Designing a nanobody against MutT

A tryptophan sits in a helix near the end of our target, the DNA mismatch repair protein MutT, with a glutamate beside it and an aspartate just beyond. This patch, part greasy and part acidic, belongs to the site our nanobody faces.

The target sequence: MPIPDFIVEIRRKIGTDPLWLPGVKAAVTRENQGTEVLLVQRADNGKWTLPAGILEPGEEPAVGCMREVLEETGIEARVTKLAGIATTDLMVYPNGDQAQYLDIIFALEYFSGTAHVADDENLAVQWSKVDDLPADCPPKHRRAIEWALDNSPAPKFVT

The starting nanobody: EVQLVESGGGLVQPGGSLRLSCTASGMIDRILIMGWYRQAPGNQRELAATINSRGTTEYADSVKGRFTISRDKNTVYLQMNSLKPEDTAVYYCHLFALLSKRTFGIYWGQGTQVTVSS

Predicted structure:
Amino acid sequence: MPIPDFIVEIRRKIGTDPLWLPGVKAAVTRENQGTEVLLVQRADNGKWTLPAGILEPGEEPAVGCMREVLEETGIEARVTKLAGIATTDLMVYPNGDQAQYLDIIFALEYFSGTAHVADDENLAVQWSKVDDLPADCPPKHRRAIEWALDNSPAPKFVT
Amino acid sequence: EVQLVESGGGLVQPGGSLRLSCTASGMIDRILIMGWYRQAPGNQRELAATINSRGTTEYADSVKGRFTISRDKNTVYLQMNSLKPEDTAVYYCHLFALLSKRTFGIYWGQGTQVTVSS
């Protein structure tokens, strides 16, 4: 997944300094003898996380979320609700770049495709049972899954 | 309706121990994750310890080796040893549960104060 052009331009001016950016997190689910969620294993830290990415300038968040899922995993999914809004921890990438995100979390339902590694940012892609998530799935990603699955249609937030 | 009943907590000296408990009741098909989050004044609520339906535990780095979570049916216990002043917070029981086919719920306890001071 290429770094967006607007980020490349900013990095020429600020180097690796922290950026505050809009991001999306995708909780894609399907039913397969119980509820499963789509996870990716990040190449940079080996952890199992939700598909996620940076919104392009002018891109609607739900559209960007579906785009990121397709680009990372080959899965077509449809947004079913806004699960919530939060912030990420500060991310420090292998090249030294630093960013922290407004974290827009969507629930999505699987529509079509076979999950596979579709970009260079991930080592693996899998469907995981929501009651047996990988041990190295970070707490904020587990929270996002809970928010996405919660029966309430109202989006969640931290106060 | 689902209810969480918390107990434990209180005032303790540094190096002391406390044990929290939380019991879930109501129409619950299966408990998926249960545990404790904590919130100190001026801070955001953070995970302290959770246990899932298979017995897998997760701990915040700040409490590893000092806190132990366990579960007996619908009750979770948090054994807090070697307590430090920075553990002072309100501790909230957390439940993520399957209520019926494809229906999930998130529930929070009312909170239990833990104060560690000399």

Every structure and effect described here comes from computer prediction, and none from measurement. Residues are numbered sequentially along each chain, without an antibody numbering scheme.

At the start, the binder's CDR3 loop lies against the helix bearing the target's Glu146, Trp147 and Leu149, and along the following loop at Asp150 and Asn151. CDR1 and CDR2 meet another target loop at Asp131 and Asp132. All substitutions are in the binder, and each trial is compared with the reference, the best design so far, initially the starting nanobody.

True or false: with G105L, the binder is no longer predicted to bind as well as the reference. True, it does less well. Gly105 in CDR3 only grazes the target's Asp150, and with leucine there the binder cannot be placed reliably. Glycine allows unusual backbone shapes, which this version of the loop may need. The reference stays.

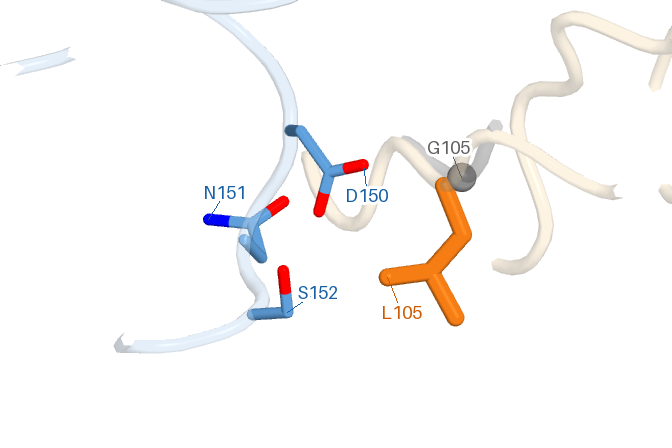
G105L near the target's Asp150, Asn151 and Ser152, with the old side chain gray, the new one orange and target residues blue. Each close-up shows one of several predicted models, with close polar atoms joined by dashes; some don't hold up in repeat predictions, and the text doesn't count them.

Does T103V with I106E improve predicted binding, or is the pair a liability? It's a liability. In CDR3, Thr103 rests against the target's Asn151, while Ile106 nestles among Glu146, Trp147 and Asp150, its backbone hydrogen-bonded to Asp150. The variant has no dependable binding position. A glutamate between acids could be repelled, though the valine may also contribute. Neither is kept.

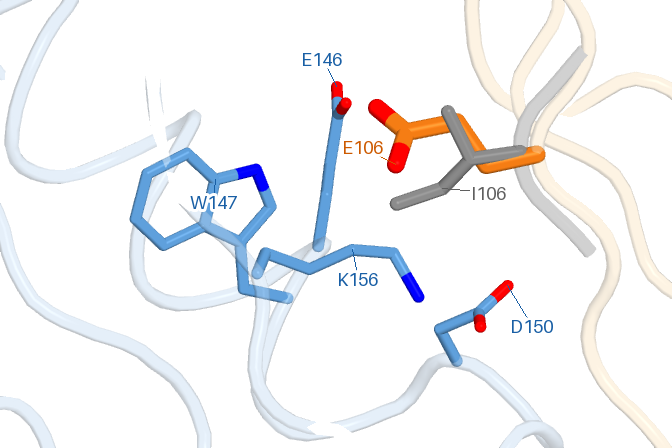
I106E overlaid on the reference pose, with the target's Glu146, Trp147, Asp150 and Lys156.

True or false: the I33L and S53Y variant is expected to bind less tightly than the reference. True, less tightly. Ile33 in CDR1 hardly reaches the target's Glu146, but Ser53 in CDR2 hydrogen-bonds to the backbone of Asp131. No convincing complex emerges. A tyrosine ring may be too large for that close approach, although the effects cannot be separated. Both are dropped.

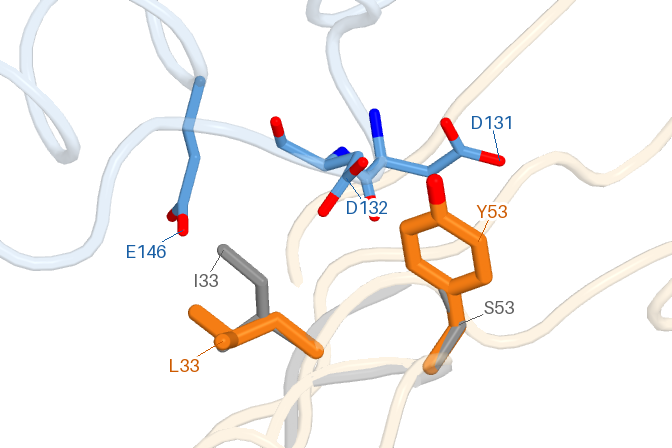
S53Y and I33L overlaid on the reference pose, with the target's Asp131, Asp132 and Glu146.

True or false: F96Y leaves predicted binding weaker than the reference's. True, so phenylalanine stays. Phe96 in CDR3 leans on the target's Glu146 and Leu149, and the tyrosine variant's placement is uncertain. The only addition is a hydroxyl, which suggests that this spot lacks either room or a partner for a polar tip.

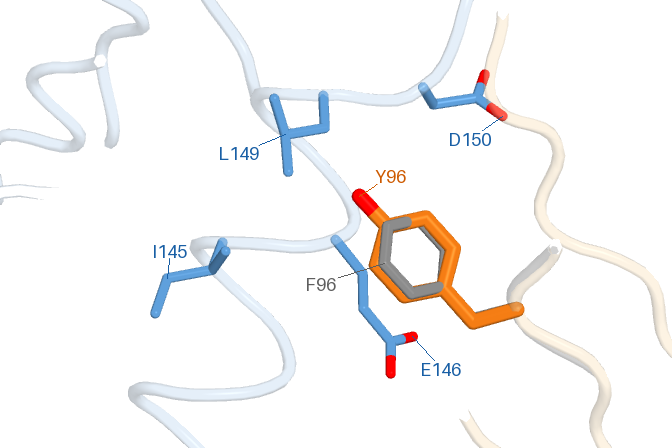
F96Y overlaid on the reference pose, with the target's Ile145, Glu146, Leu149 and Asp150.

Do R102N and F104S together help modelled binding, or hurt it? They hurt it and are discarded. In CDR3, Arg102 forms a salt bridge with the target's Glu31. Phe104 covers Thr35, Val130 and Leu149, and makes a backbone-to-backbone hydrogen bond with Asn151. The variant finds no clear seat. Losing the charge or uncovering that hydrophobic patch could each be responsible.

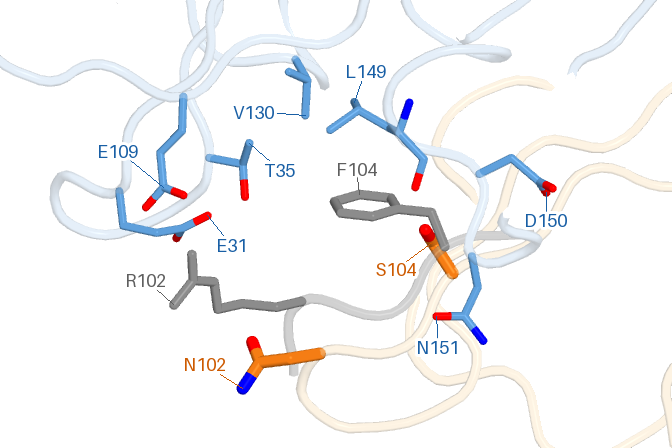
F104S and R102N overlaid on the reference pose, with target residues including Glu31, Thr35, Val130 and Leu149.

True or false: the F104L and I106L variant should bind less tightly, by prediction. True, and the reference stands. Both side chains remain hydrophobic, yet the complex becomes uncertain. Leucine lacks the flat ring that Phe104 lays over the target's Val130 and Leu149, and branches differently from Ile106 beside Trp147. Shape seems to matter in at least one of these places.

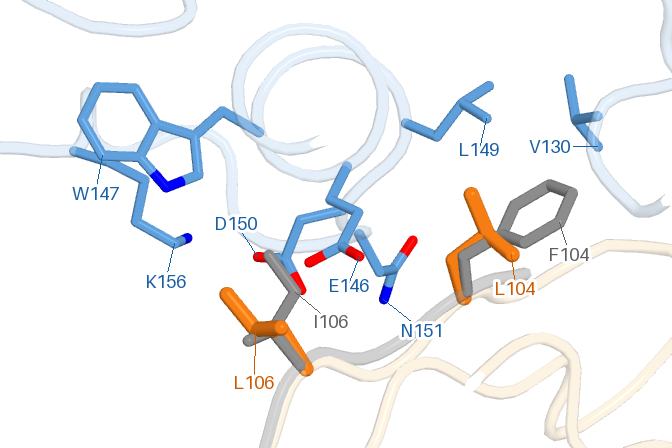
F104L and I106L overlaid on the reference pose, with target residues including Val130, Trp147 and Leu149.

True or false: with I106H alone, predicted binding falls short of the reference. True, so isoleucine remains. The fit of Ile106 against the target's Glu146, Trp147 and Asp150 gives way to no trustworthy arrangement. A flat, polar ring is presumably a poor replacement for a branched hydrocarbon on this surface.

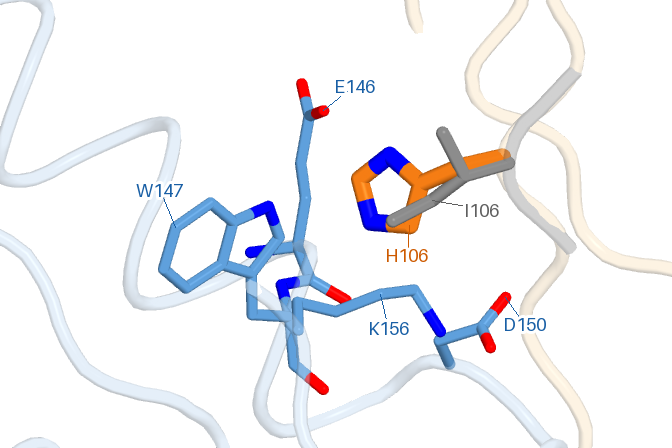
I106H overlaid on the reference pose, with the target's Glu146, Trp147, Asp150 and Lys156.

Is S53K an asset to predicted binding, or a liability? A liability, and it is set aside. A positive charge near the target's Asp131 sounds attractive, but Ser53 bonds to that residue's backbone, and the lysine variant cannot be positioned with confidence. A short hydrogen-bond donor probably suits this gap better than a long, flexible one.

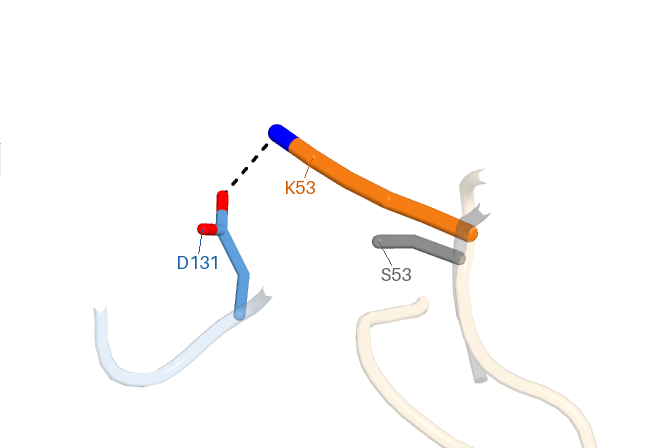
S53K beside the target's Asp131.

True or false: the T103N and F104Y variant is modelled to bind less tightly than the reference. False; it binds more tightly in the prediction. Where Thr103 merely touched the target's Asn151, Asn103 hydrogen-bonds to it. Tyr104 preserves the ring's contacts with Thr35, Val130 and Leu149 and the backbone pairing with Asn151, while adding hydrogen bonds to Thr35 and Asn151. Supplying polar partners without sacrificing packing plausibly explains the gain, though neither substitution can claim it alone. This becomes the reference.

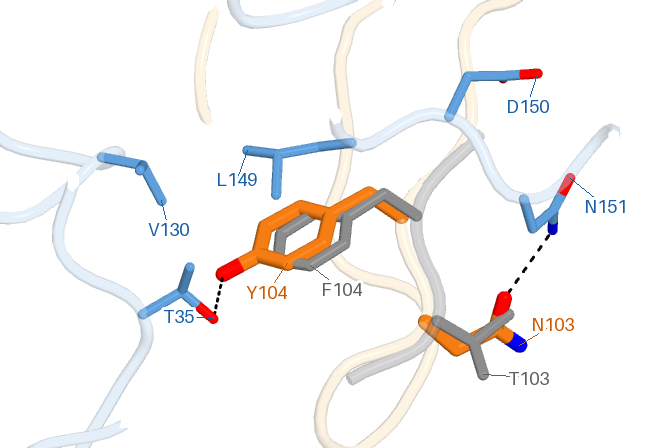
F104Y and T103N with the target's Thr35, Val130, Leu149, Asp150 and Asn151.

True or false: on this new reference, I106H lowers predicted binding. True, by a large margin. Ile106 still sits against the target's Glu146, Trp147 and Asp150, and histidine again leaves the binder's position unresolved. The added hydrogen bonds nearby apparently cannot compensate, so the reference is unchanged.

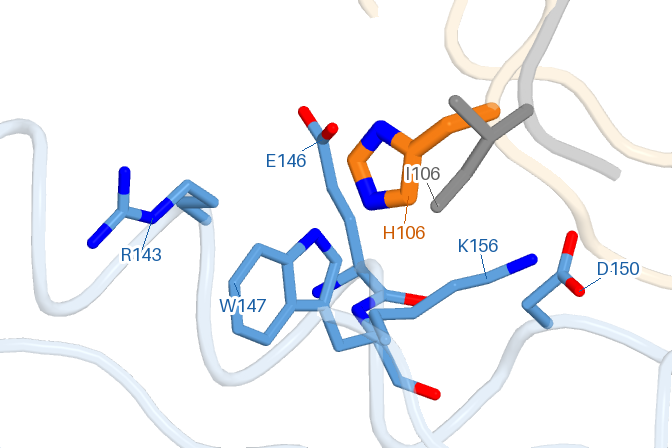
I106H overlaid on the reference pose, with target residues including Arg143, Glu146, Trp147 and Asp150.

Does S53N with R102W raise expected binding, or lower it? It lowers it, and neither goes forward. Ser53 bonds to the backbone of the target's Asp131 and Arg102 pairs with Glu31, whereas the variant gives no credible complex. Asparagine is bulkier than serine, and tryptophan cannot form a salt bridge; either might account for the decline.

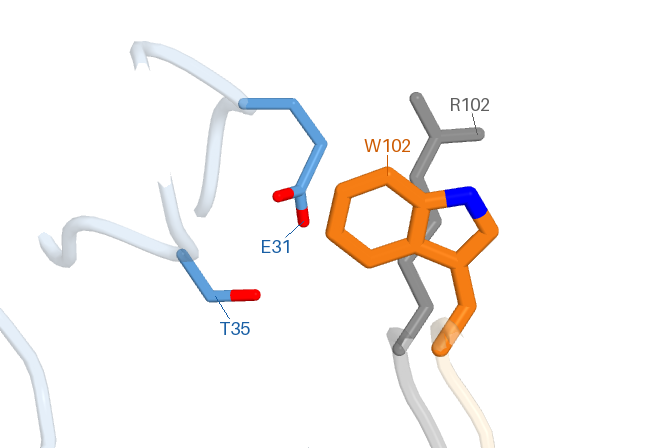
R102W with the target's Glu31 and Thr35.

True or false: the E58Y variant is predicted to bind less tightly than the reference. False; it is predicted to bind more tightly. Glu58 in CDR2 touches the target's Pro139 and forms a salt bridge with Arg142. Tyr58 keeps the proline contact and gives up the bridge, and the binder's Arg102 also loses its bridge to Glu31. These losses do not explain a gain. Perhaps an aromatic face against proline is worth more than an exposed charge pair. The variant becomes the reference.

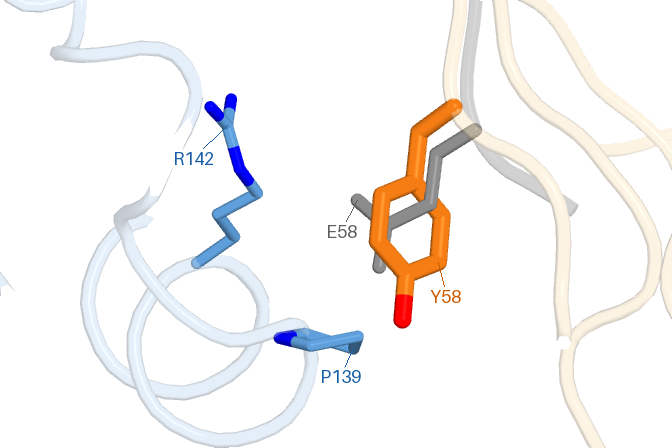
E58Y with the target's Pro139 and Arg142.

True or false: with R54K and G105L, the binder no longer matches the reference in modelled binding. False; it now does better, and both are carried forward. Lys54 in CDR2 preserves the salt bridge that arginine made with the target's Asp132. Leu105 reaches Asn151 and Ser152, where glycine only brushed Asp150, and the binder's Tyr104 gains contact with Thr35. The extra packing may help. Yet G105L alone did worse in the starting design, so its effect may depend on the substitutions made since, or the lysine may supply the gain.

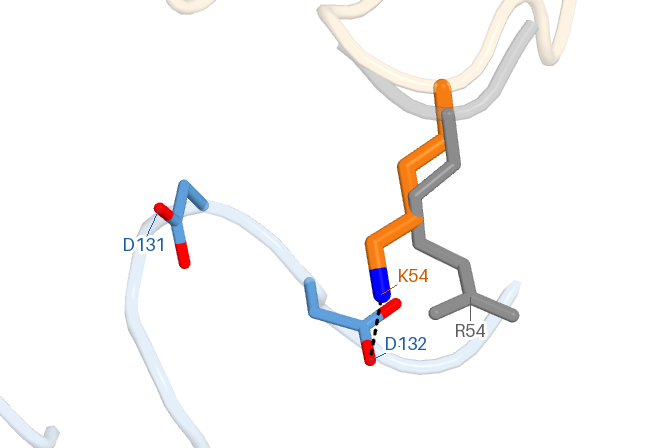
R54K with the target's Asp131 and Asp132.

Do L32I and F96L improve predicted binding, or are they a liability? They improve it, giving us a new reference. Leu32 in CDR1 touched the target's Val130 and Asp131, while Ile32 touches only Asp131. Leu96 keeps phenylalanine's contact with Glu146 but lets go of Leu149, and the binder's His94 now also presses against Glu146. The contacts offer little explanation, though a smaller nonpolar residue at 96 might let CDR3 settle more comfortably.

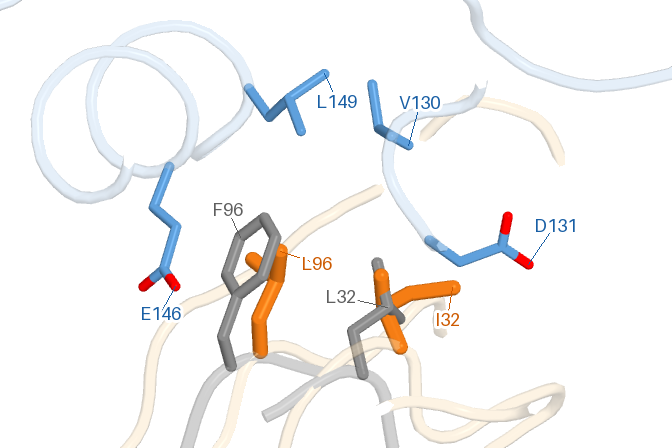
L32I and F96L with the target's Val130, Asp131, Glu146 and Leu149.

True or false: the I32L and I106D variant is expected to bind less tightly. True, much less, and it is rejected. The contacts of Ile32 with the target's Asp131 and of Ile106 around Trp147 give way to an uncertain complex. Leucine served at 32 in earlier references, so suspicion falls mainly on the aspartate, which puts a negative charge near Glu146 and Asp150.

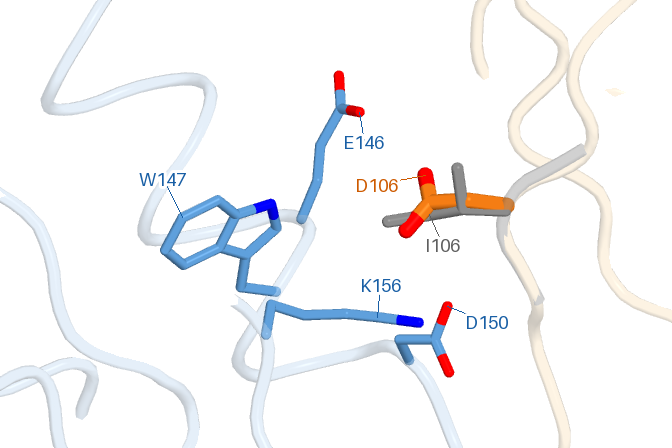
I106D overlaid on the reference pose, with the target's Glu146, Trp147, Asp150 and Lys156.

True or false: Y104F with I106R leaves predicted binding below the reference. True, far below, so neither stays. Phenylalanine removes the hydroxyl from Tyr104, which hydrogen-bonds to the target's Thr35, and arginine replaces the isoleucine beside Trp147. No reliable placement remains. Arginine might seem a match for Glu146 and Asp150, but with histidine also faring badly, hydrophobic fit looks more important here than charge. The lost hydroxyl may share the blame.

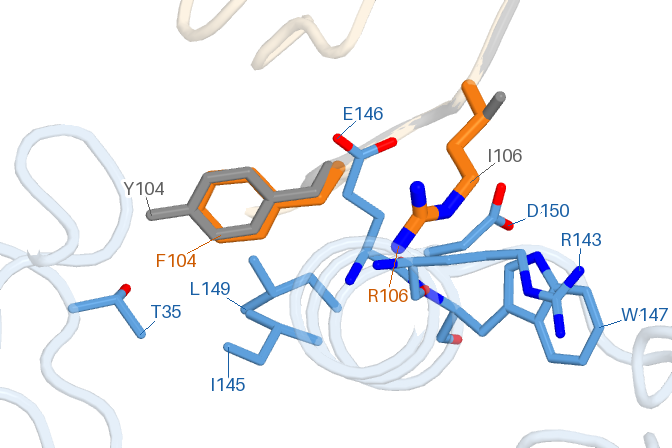
Y104F and I106R overlaid on the reference pose, with target residues including Thr35, Glu146, Trp147 and Asp150.

Does S53K with I106V benefit computed binding, or cost it? It costs a great deal, and the reference holds. Ser53 hydrogen-bonds to the target's Asp131, whereas Lys53 finds no lasting partner. Val106 touches only Asp150, losing isoleucine's hold on Glu146 and Trp147 and its backbone hydrogen bond. Elsewhere, the binder's Arg30, Tyr58 and His94 lose contacts with Asp131, Pro139 and Glu146 respectively. Its Ile33 newly reaches Asp131 and its Lys101 reaches Glu31, suggesting a shifted interface to which either substitution could contribute.

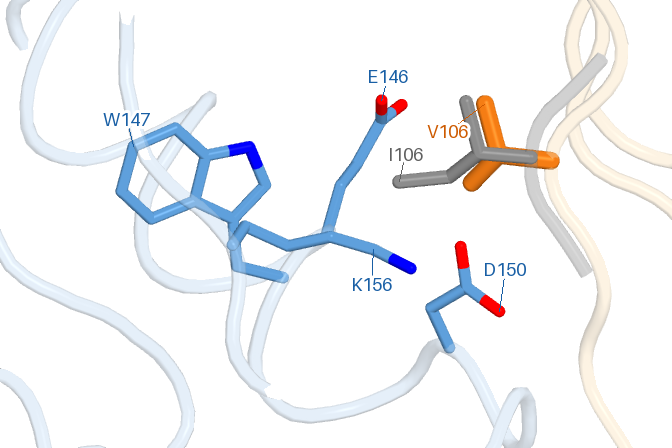
I106V with the target's Glu146, Trp147, Asp150 and Lys156.

True or false: the I32N variant is predicted to bind less tightly than the reference. True, far less tightly, so isoleucine is retained. Ile32 lies against the target's Asp131, and with asparagine the binder has no well-defined position. The side chains are similar in size, so this spot probably needs a hydrophobic one, whether for the contact itself or to support CDR1.

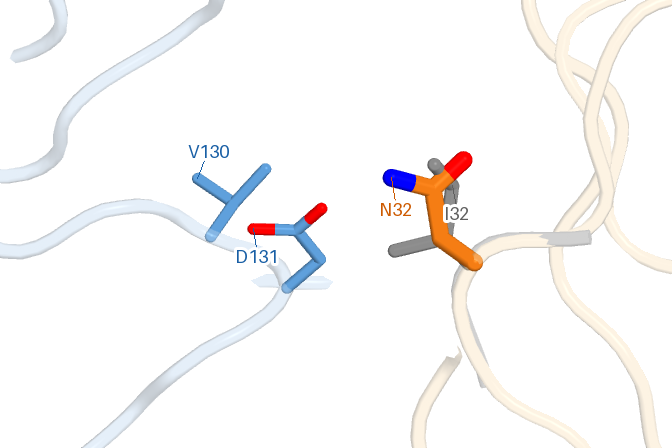
I32N overlaid on the reference pose, with the target's Val130 and Asp131.

The best design overall carries L32I, R54K, E58Y, F96L, T103N, F104Y and G105L. It is predicted to bind far better than the start, though confidence in its modelled interface is only moderate.

Its sequence: EVQLVESGGGLVQPGGSLRLSCTASGMIDRIIIMGWYRQAPGNQRELAATINSKGTTYYADSVKGRFTISRDKNTVYLQMNSLKPEDTAVYYCHLLALLSKRNYLIYWGQGTQVTVSS

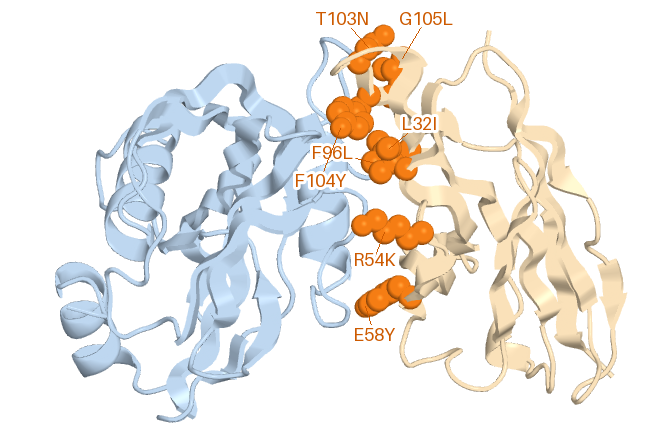
The whole final complex, with the target pale blue, the binder pale orange and side chains that differ from the start as orange spheres.

What, then, does this target want? The predictions favor a closely fitted CDR3. Isoleucine belongs at 106, against the target's Glu146, Trp147 and Asp150: every variant replacing it did worse, although only histidine was tried alone. At 104 they favor tyrosine, covering Val130 and Leu149 and hydrogen-bonding to Thr35, accompanied by Asn103 and, in this setting, Leu105 along the target's Asn151. Position 96 suits a nonpolar side chain beside Glu146, to which the binder's His94 hydrogen-bonds.

Around the target's Asp131 and Asp132, the predictions favor a hydrophobic residue at binder position 32, a small serine at 53, and positive charges at 30 and 54. Tyrosine is preferred to glutamate at 58, facing the target's Pro139 and Arg142. The binder's Arg102 pairs with Glu31 in the final model, though one improvement came without that bridge.

They discourage polar or charged side chains at 106, bulk at 53, asparagine at 32, tyrosine at 96 and loss of the ring at 104. Above all, a nearby acid on this target is not reason enough to add a positive charge; the side chain must also fit.